The target is a bacterial protein containing an Activator of Hsp90 ATPase homologue 1/2-like C-terminal domain, and the binder is a 69-residue minibinder.

Target sequence: MRAFGVHWNRQLRKREAMIDIQRELAEAHRQVTADPGGTVSVVITREYRAGQAGVWNALTDPERLRRWFLPISGDLRVGGSFQLEGNAGGEIRRCERPELLEVTYGGPTSVVRVRLRATGEERTELVLEHTVPVELAGSPAGSLYVGPGWDGAFLTLGQYFAGTLPEDPFAAAATLEGQEFSKRSVQLWVAAATGTATLEEIAAAAEAALGQYAPDLS

Starting binder: MTEKEREGLKEFKEILKEVAKKNKDATPKQLEEELFKEFKEKGNTDPEVIEFLRERVPEIMQIFYLPYR

Predicted starting complex, target first:
């Protein structure tokens, strides 16, 4: 079925650029928690239309991680180390299939914990908590550097389960549409971080985060 | 964390912002080396502070510049 150029191109462009940003970001609930003088945590909760074993395998199988997240290498067992290509490495602290994964992430005091719970036969709740020392983050507003990256990763995981994953998720994230997603994500993290840090700290961190995640939007 | 380490970390983060702008295609290792070069050129040569930062570079970078994409 070939129409003369214009109509076909609109349909193709529509398919390639179809992210309902508002709906996708609404799939997650976001919290920032802070322990005065200690740690700050980014917490994301969302549901996937996939069974718990499938979600677990997407998080732990190197071949699946390569497709939706990042290539991973290392000694992939409790007590072993991992390395994500061009990104964080760490130690695998807990791996309690199919419910709990806990790793250090970039350093020994940066901890990522993922919990899974089946909410139906083909439905799974995922809770990610990424905890870092406040001293390294600067303040609880440091959550704004981290949270939007997880929103991007969890968008991509959802696309993986839906069979709509872009050929190059990193290239997709760099498009103006991907950057609009990230800009809206930063705004949601500002809301989540409100009350944990001063407005000045939050505003400064939000500006820096926008520079990183949405550099081509002003 | 000592006061020297805290002050060093603060300046290190400022320099990271500048270095990252100039080296958008750098690998994490390349960025780290440029970052310490600039840090030292600005007079930050205390071995205790350098060691503290070296031990924490991956975590600092993950928090402030290279969160997974």
């Amino acid at each position: 079925m070939r129409a003369f150029g214009v109509h076909w191109n609109r349909q193709l462009r529509k398919r390639e650029a179809m992210i309902d940003i508002q709906r996708e970001l609404a799939e997650a609930h976001r919290q920032v928690t802070a322990d005065p003088g200690g740690t700050v945590s980014v917490v994301i909760t969302r549901e996937y239309r996939a069974g718990q074993a499938g979600v677990w395998n997407a998080l732990t199988d190197p071949e699946r991680l390569r497709r939706w997240f990042l290539p991973i290498s290392g000694d992939l067992r409790v007590g072993g180390s991992f390395q994500l290509e061009g990104n964080a490495g760490g130690e695998i602290r807990r791996c309690e299939r199919p419910e709990l994964l806990e790793v250090t992430y970039g350093g020994p005091t940066s901890v990522v914990r993922v919990r899974l719970r089946a909410t139906g036969e083909e439905r799974t709740e995922l809770v990610l908590e990424h905890t870092v020392p406040v001293e390294l983050a600067g303040s609880p507003a440091g959550s704004l550097y981290v949270g939007p990256g997880w929103d991007g990763a969890f968008l991509t995981l959802g696309q993986y389960f839906a069979g709509t994953l872009p050929e190059d998720p990193f290239a997709a994230a760099a498009t103006l549409e991907g950057q609009e997603f990230s800009k809206r994500s930063v705004q949601l993290w500002v809301a989540a971080a409100t009350g944990t840090a001063t407005l000045e700290e939050i505003a400064a961190a939000a500006e820096a985060a926008l520079g990183q995640y949405a550099p081509d939007l002003s | 964390m000592t006061e020297k380490e805290r002050e060093g970390l603060k300046e290190f983060k400022e320099i990271l912002k500048e270095v990252a702008k100039k080296n958008k295609d750098a690998t994490p290792k390349q960025l780290e080396e440029e970052l310490f070069k600039e840090f030292k050129e600005k007079g930050n040569t205390d071995p205790e502070v350098i060691e503290f930062l070296r031990e924490r570079v991956p975590e600092i970078m993950q928090i402030f510049y290279l969160p997974y994409r």

The site on the target combines helical residues (including E135, L136, A137, Y145, V146, Q212 and Y213), strand residues (including N87, Y105, S110 and V132) and a loop from G106 to T109. The binder meets it mainly through its third helix and the tail that follows. All structures and outcomes here are computed, not measured. Each step applies swaps to the current lead, the best binder so far, and is compared with it.

## Step 1: K17F + F64Y

Binder K17, in the first helix, has no steady target contact, while F64, in the third, packs against target L136, A137 and Y145. The modelled interaction gets much stronger, and this design becomes the current lead. In a shifted pose, F17 rests on target Y145 and Q212, and Y64 hydrogen-bonds to the backbone of L136 and A137. Added aromatic packing and the new hydroxyl could both contribute.

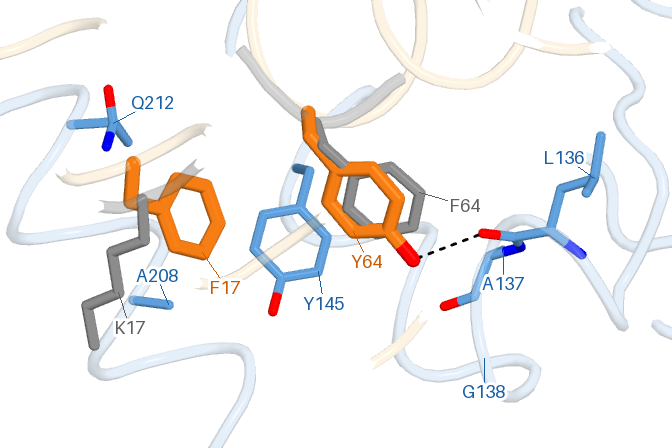
K17F + F64Y near target L136, A137, Y145 and Q212, with old side chains gray, new ones orange and target residues blue. Each close-up shows one of several predicted models, with close polar atoms joined by dashes; only those that persist from model to model count as bonds in the text.

## Step 2: K13W + Y68M

Binder K13, in the first helix, grazes target Y145; Y68, in the tail, hydrogen-bonds to Q212 and packs against it and Y213. The variant ranks far lower and is dropped. The pose moves, with W13 reaching target L136, A137 and Y145 but M68 making only glancing contacts. Losing the tyrosine anchor, or making room for tryptophan, may be responsible.

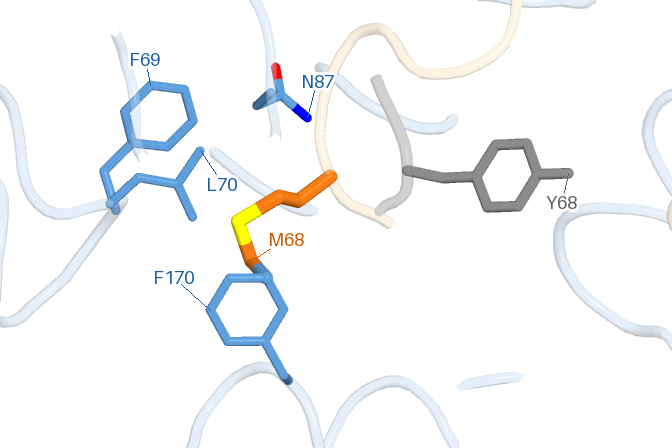
Y68M near target F69, L70, N87 and F170, with the old binder laid onto the new pose.

## Step 3: P58L + I60L

Both positions lie in the binder's third helix, P58 brushing target G106 and G107, and I60 brushing L136. Predicted affinity is much lower, so neither swap is kept. No reliable pose emerges, and the light original contacts do not explain why.

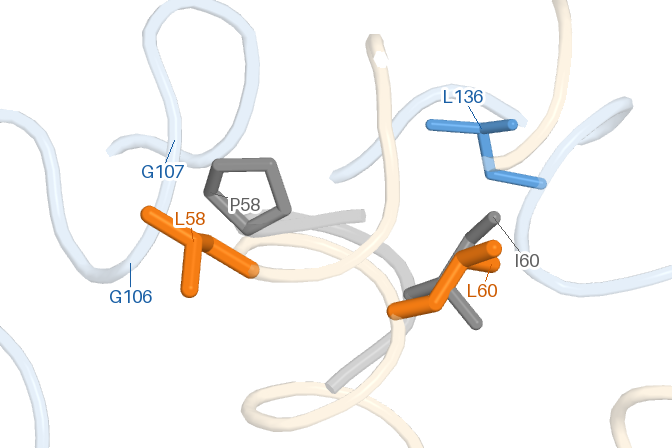
P58L + I60L near target G106, G107 and L136.

## Step 4: P58A + I63V

Binder P58 skims the target loop, whereas I63, in the third helix, sits against target V132, L136, A137 and Y145. This pair ranks far lower, without a dependable pose, and is discarded. Valine is one carbon smaller and may underfill the hydrophobic patch, although P58A could also matter.

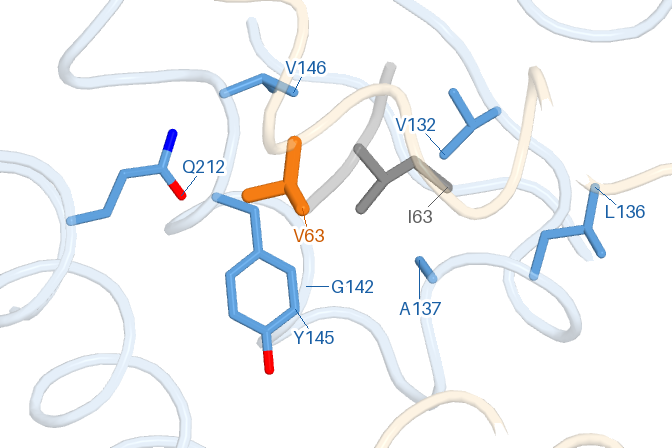
I63V among target V132, L136, A137, Y145 and V146.

## Step 5: E59T + P67F

Binder E59, in the third helix, hydrogen-bonds to target T109 and, backbone to backbone, to G106, while contacting G107, S110 and L136. P67, in the tail, lies on target Y145 and V146. The modelled interaction gets much weaker, and the current lead stays. The binder cannot be placed with confidence. Threonine may be too short for glutamate's bonds, and phenylalanine too bulky for proline's place.

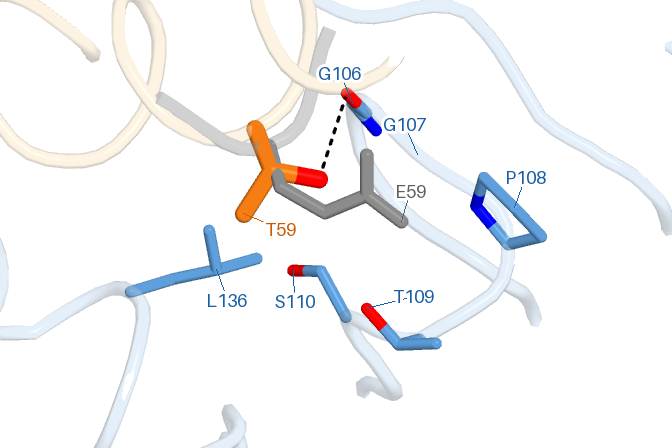
E59T beside target G106 to S110 and L136.

## Step 6: Q62S + R69K

Binder Q62, in the third helix, packs against target Y105 and G106; the terminal R69 lightly touches G86, N87 and F170. A large drop in predicted affinity rules the pair out. S62 hydrogen-bonds to the target Y105 backbone, but K69 finds no steady partner. The pose shifts and binder L66 loses target N87, which may outweigh the new bond.

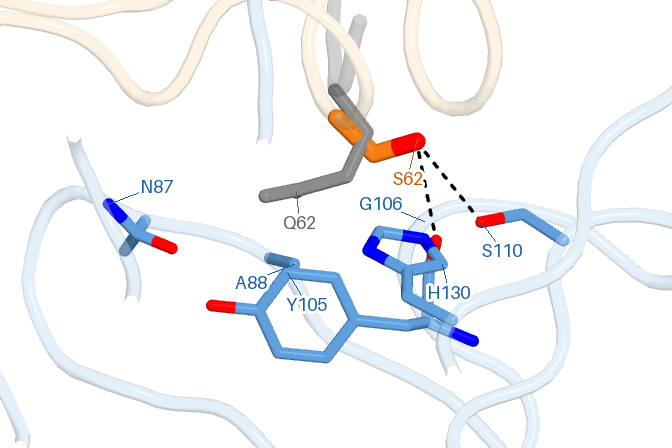
Q62S near target N87, Y105 and G106.

## Step 7: E59Q + Y68R

Binder E59 bonds to the target loop at T109, and Y68 to target Q212. The design ranks far lower and is set aside, with no trustworthy pose. Glutamine keeps glutamate's length but not its charge, and arginine replaces a ring with a flexible, charged chain. Either could disturb an anchor.

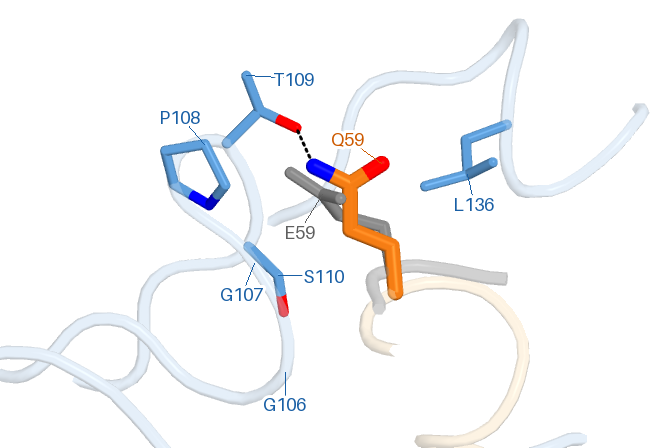
E59Q beside target G106 to S110 and L136.

## Step 8: M1F + P67A

Binder M1 rests on target E135, and P67 on Y145 and V146. Predicted affinity falls sharply, leaving the current lead in place. F1 adds a backbone hydrogen bond to target E135 and packing on L136, but A67 only grazes its neighbours, and binder Y68 stops packing on target Q212. A loosened tail plausibly costs more than the N-terminus gains.

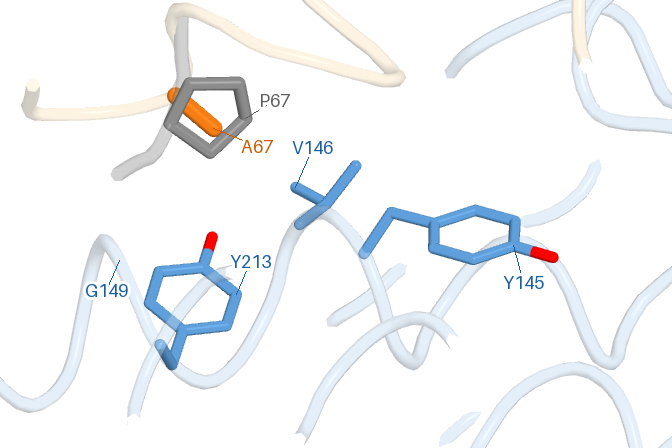
P67A near target Y145, V146, G149 and Y213.

## Step 9: I15T + I63V

Binder I15, in the first helix, has no steady target contact; I63 occupies the patch around target V132 and L136. The modelled interaction is much weaker, its pose is uncertain, and the swaps are dropped. A second loss with I63V points toward valine, though polar T15 might also unsettle the binder's own fold.

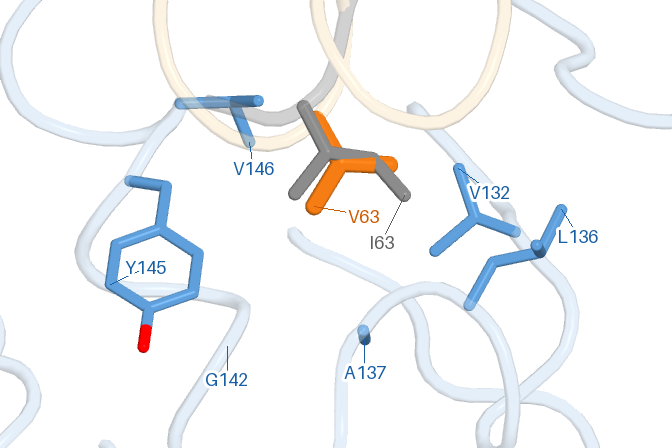
I63V against target V132, L136, A137, Y145 and V146.

## Step 10: E59A + L66D

Binder E59 bonds to target T109 and G106, while L66, in the tail, packs on N87 and bonds to it through its backbone. The result ranks far lower and is not kept. A59 retains only the backbone bond to target G106. D66 turns to bond with target Y213, and binder P67 leaves Y145 and V146. Both the lost glutamate contacts and the rearranged tail are plausible causes.

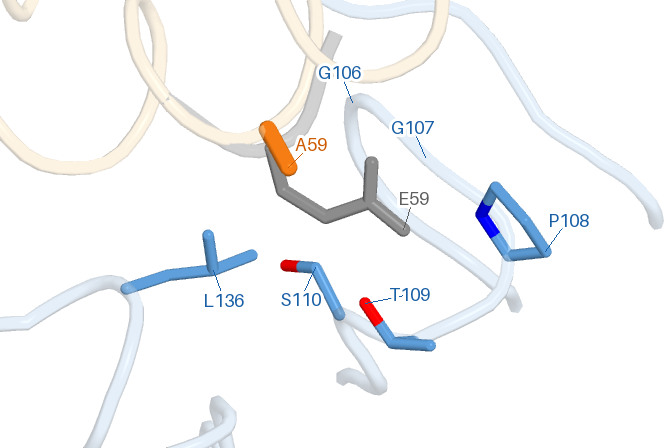
E59A beside target G106 to S110 and L136.

## Step 11: M1F + E59K

Binder M1 touches target E135, and E59 lies along the loop around T109. Predicted affinity is far lower, so the current lead stands. No convincing pose is found. Since a design with F1 could be placed in step 8, suspicion falls on lysine, which reverses the charge and whose side chain cannot accept hydrogen bonds.

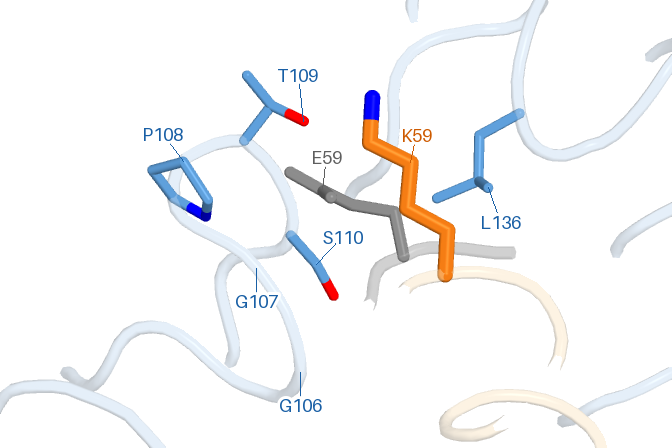
E59K beside target G106 to S110 and L136.

## Step 12: P67F + R69E

In the binder's tail, P67 contacts target Y145 and V146, and R69 skims G86, N87 and F170. The modelled interaction weakens greatly, with no well-defined pose, and both swaps are discarded. Together with the earlier changes at 67, this suggests that proline's compact, rigid ring suits the spot, although the charge reversal at 69 may contribute.

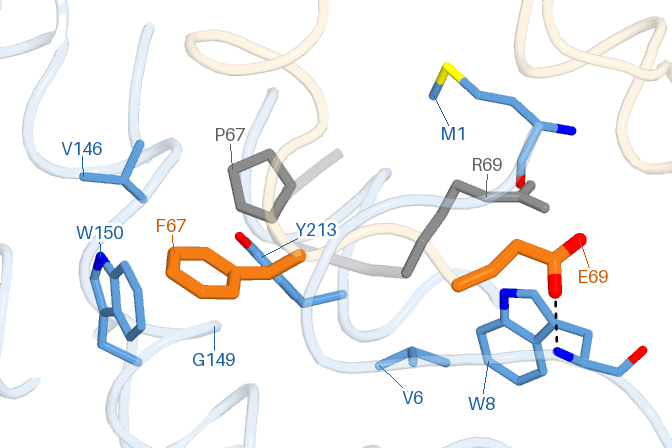
P67F + R69E near target V146, G149, W150 and Y213.

## Step 13: L9Q + F17I

In the binder's first helix, L9 packs against target L136, and F17 against Y145 and Q212. The variant ranks far lower and is dropped. Its placement is unreliable, perhaps because polar glutamine is a poor partner for leucine, or because isoleucine lacks the ring's broad face.

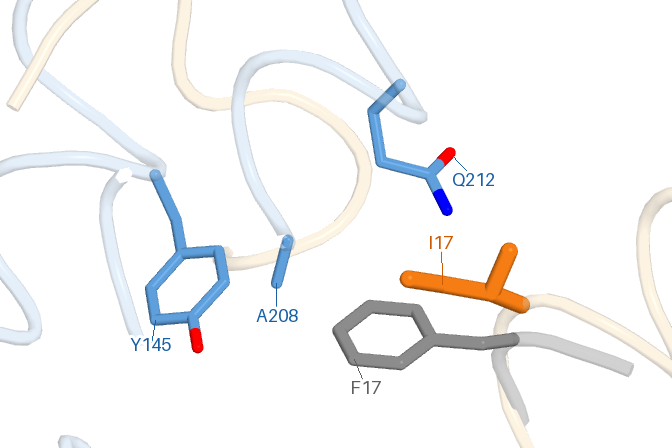
F17I near target Y145, A208 and Q212, with the variant laid onto the earlier design's pose.

## Step 14: K10E + P58G

Binder K10, in the first helix, has no steady target contact, and P58 brushes target G106 and G107. Predicted affinity is higher, and this design becomes the current lead. E10 and G58 make no new contacts, and binder E59 loses its backbone bond to target G106, so the contacts do not explain the gain. Altered charge or backbone freedom may be involved.

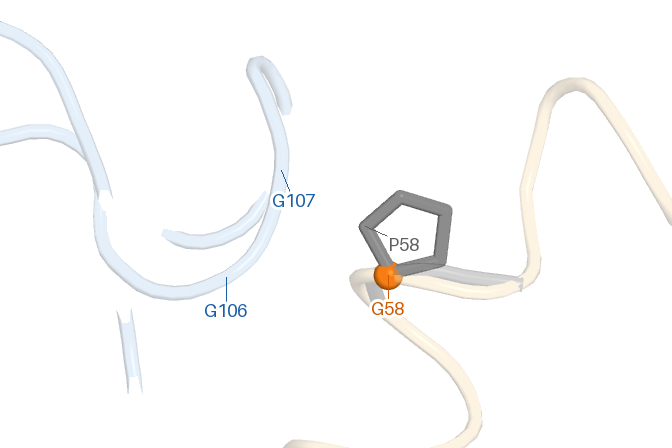
P58G beside target G106 and G107.

## Step 15: F52Y + I63M

In the binder's third helix, F52 grazes target L136, while I63 now packs on V132, L136, A137 and V146. The modelled interaction gets weaker, and the pair is not carried forward. Y52 hydrogen-bonds to target E135 and M63 keeps isoleucine's partners, but binder F17 loses target Y145 and Q212. That lost packing may outweigh the added bond.

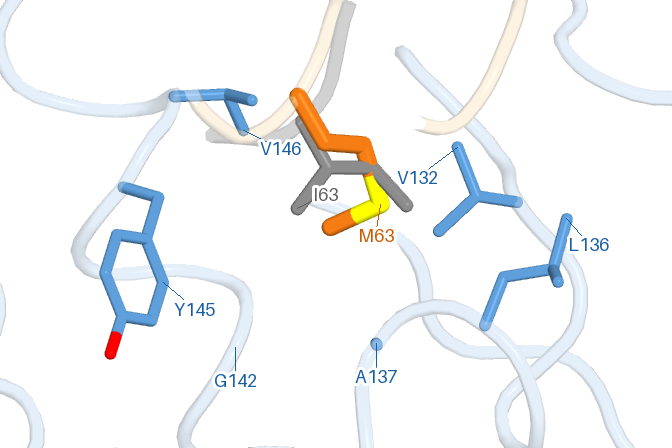
I63M among target V132, L136, A137, Y145 and V146.

## Step 16: F17K + G58P

These swaps restore starting residues where binder F17 packs on target Y145 and Q212 and G58 skims G106 and G107. The design ranks far lower, and the current lead is retained. K17 makes no steady contact, and binder L66 loses its bond to target N87. Because P58 was present in the large gain of step 1, losing the ring at 17 is the likelier main cause.

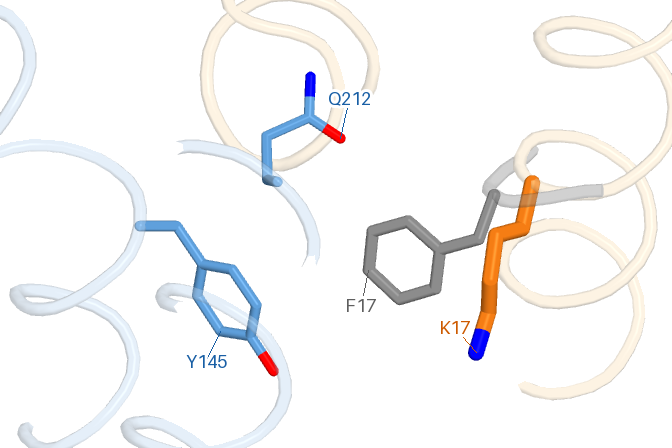
F17K near target Y145 and Q212.

## What the target wants from a binder

The best design comes from step 14 and carries K10E + K17F + P58G + F64Y. It ranks far above the start, with a confidently predicted interface.

Final binder: MTEKEREGLEEFKEILFEVAKKNKDATPKQLEEELFKEFKEKGNTDPEVIEFLRERVGEIMQIYYLPYR

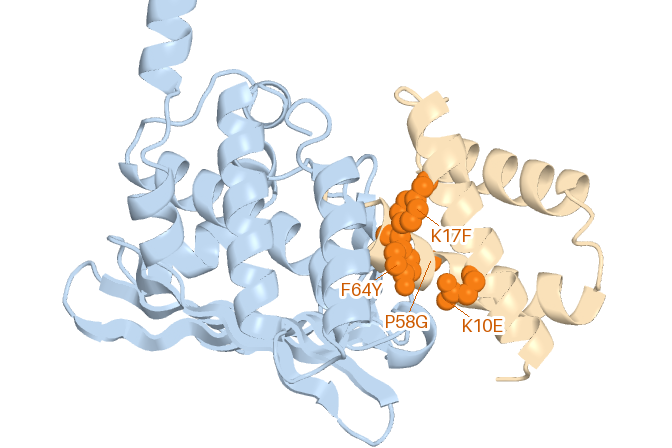
The final complex, with the target pale blue, the binder pale orange and side chains that differ from the start as orange spheres.

The predictions favor hydrophobic and aromatic cover over the target's helices: binder L9 on target L136, I63 between V132, L136, A137 and V146, and F17 on Y145 and Q212. Tyrosine at binder position 64 combines such packing with hydrogen bonds to the target backbone. At the target loop, they favor glutamate at 59 for bonding to T109, the longer glutamine over serine at 62, and glycine at 58 when paired with E10. In the tail, they favor L66 on target N87, a compact P67 on Y145 and V146, and an aromatic Y68 on Q212 and Y213.

The predictions argue against replacing binder E59, resizing I63 or P67, removing the rings at 17 or 68, and gaining a hydrogen bond at the expense of existing packing. Because every step pairs swaps, these preferences for individual positions remain inferences.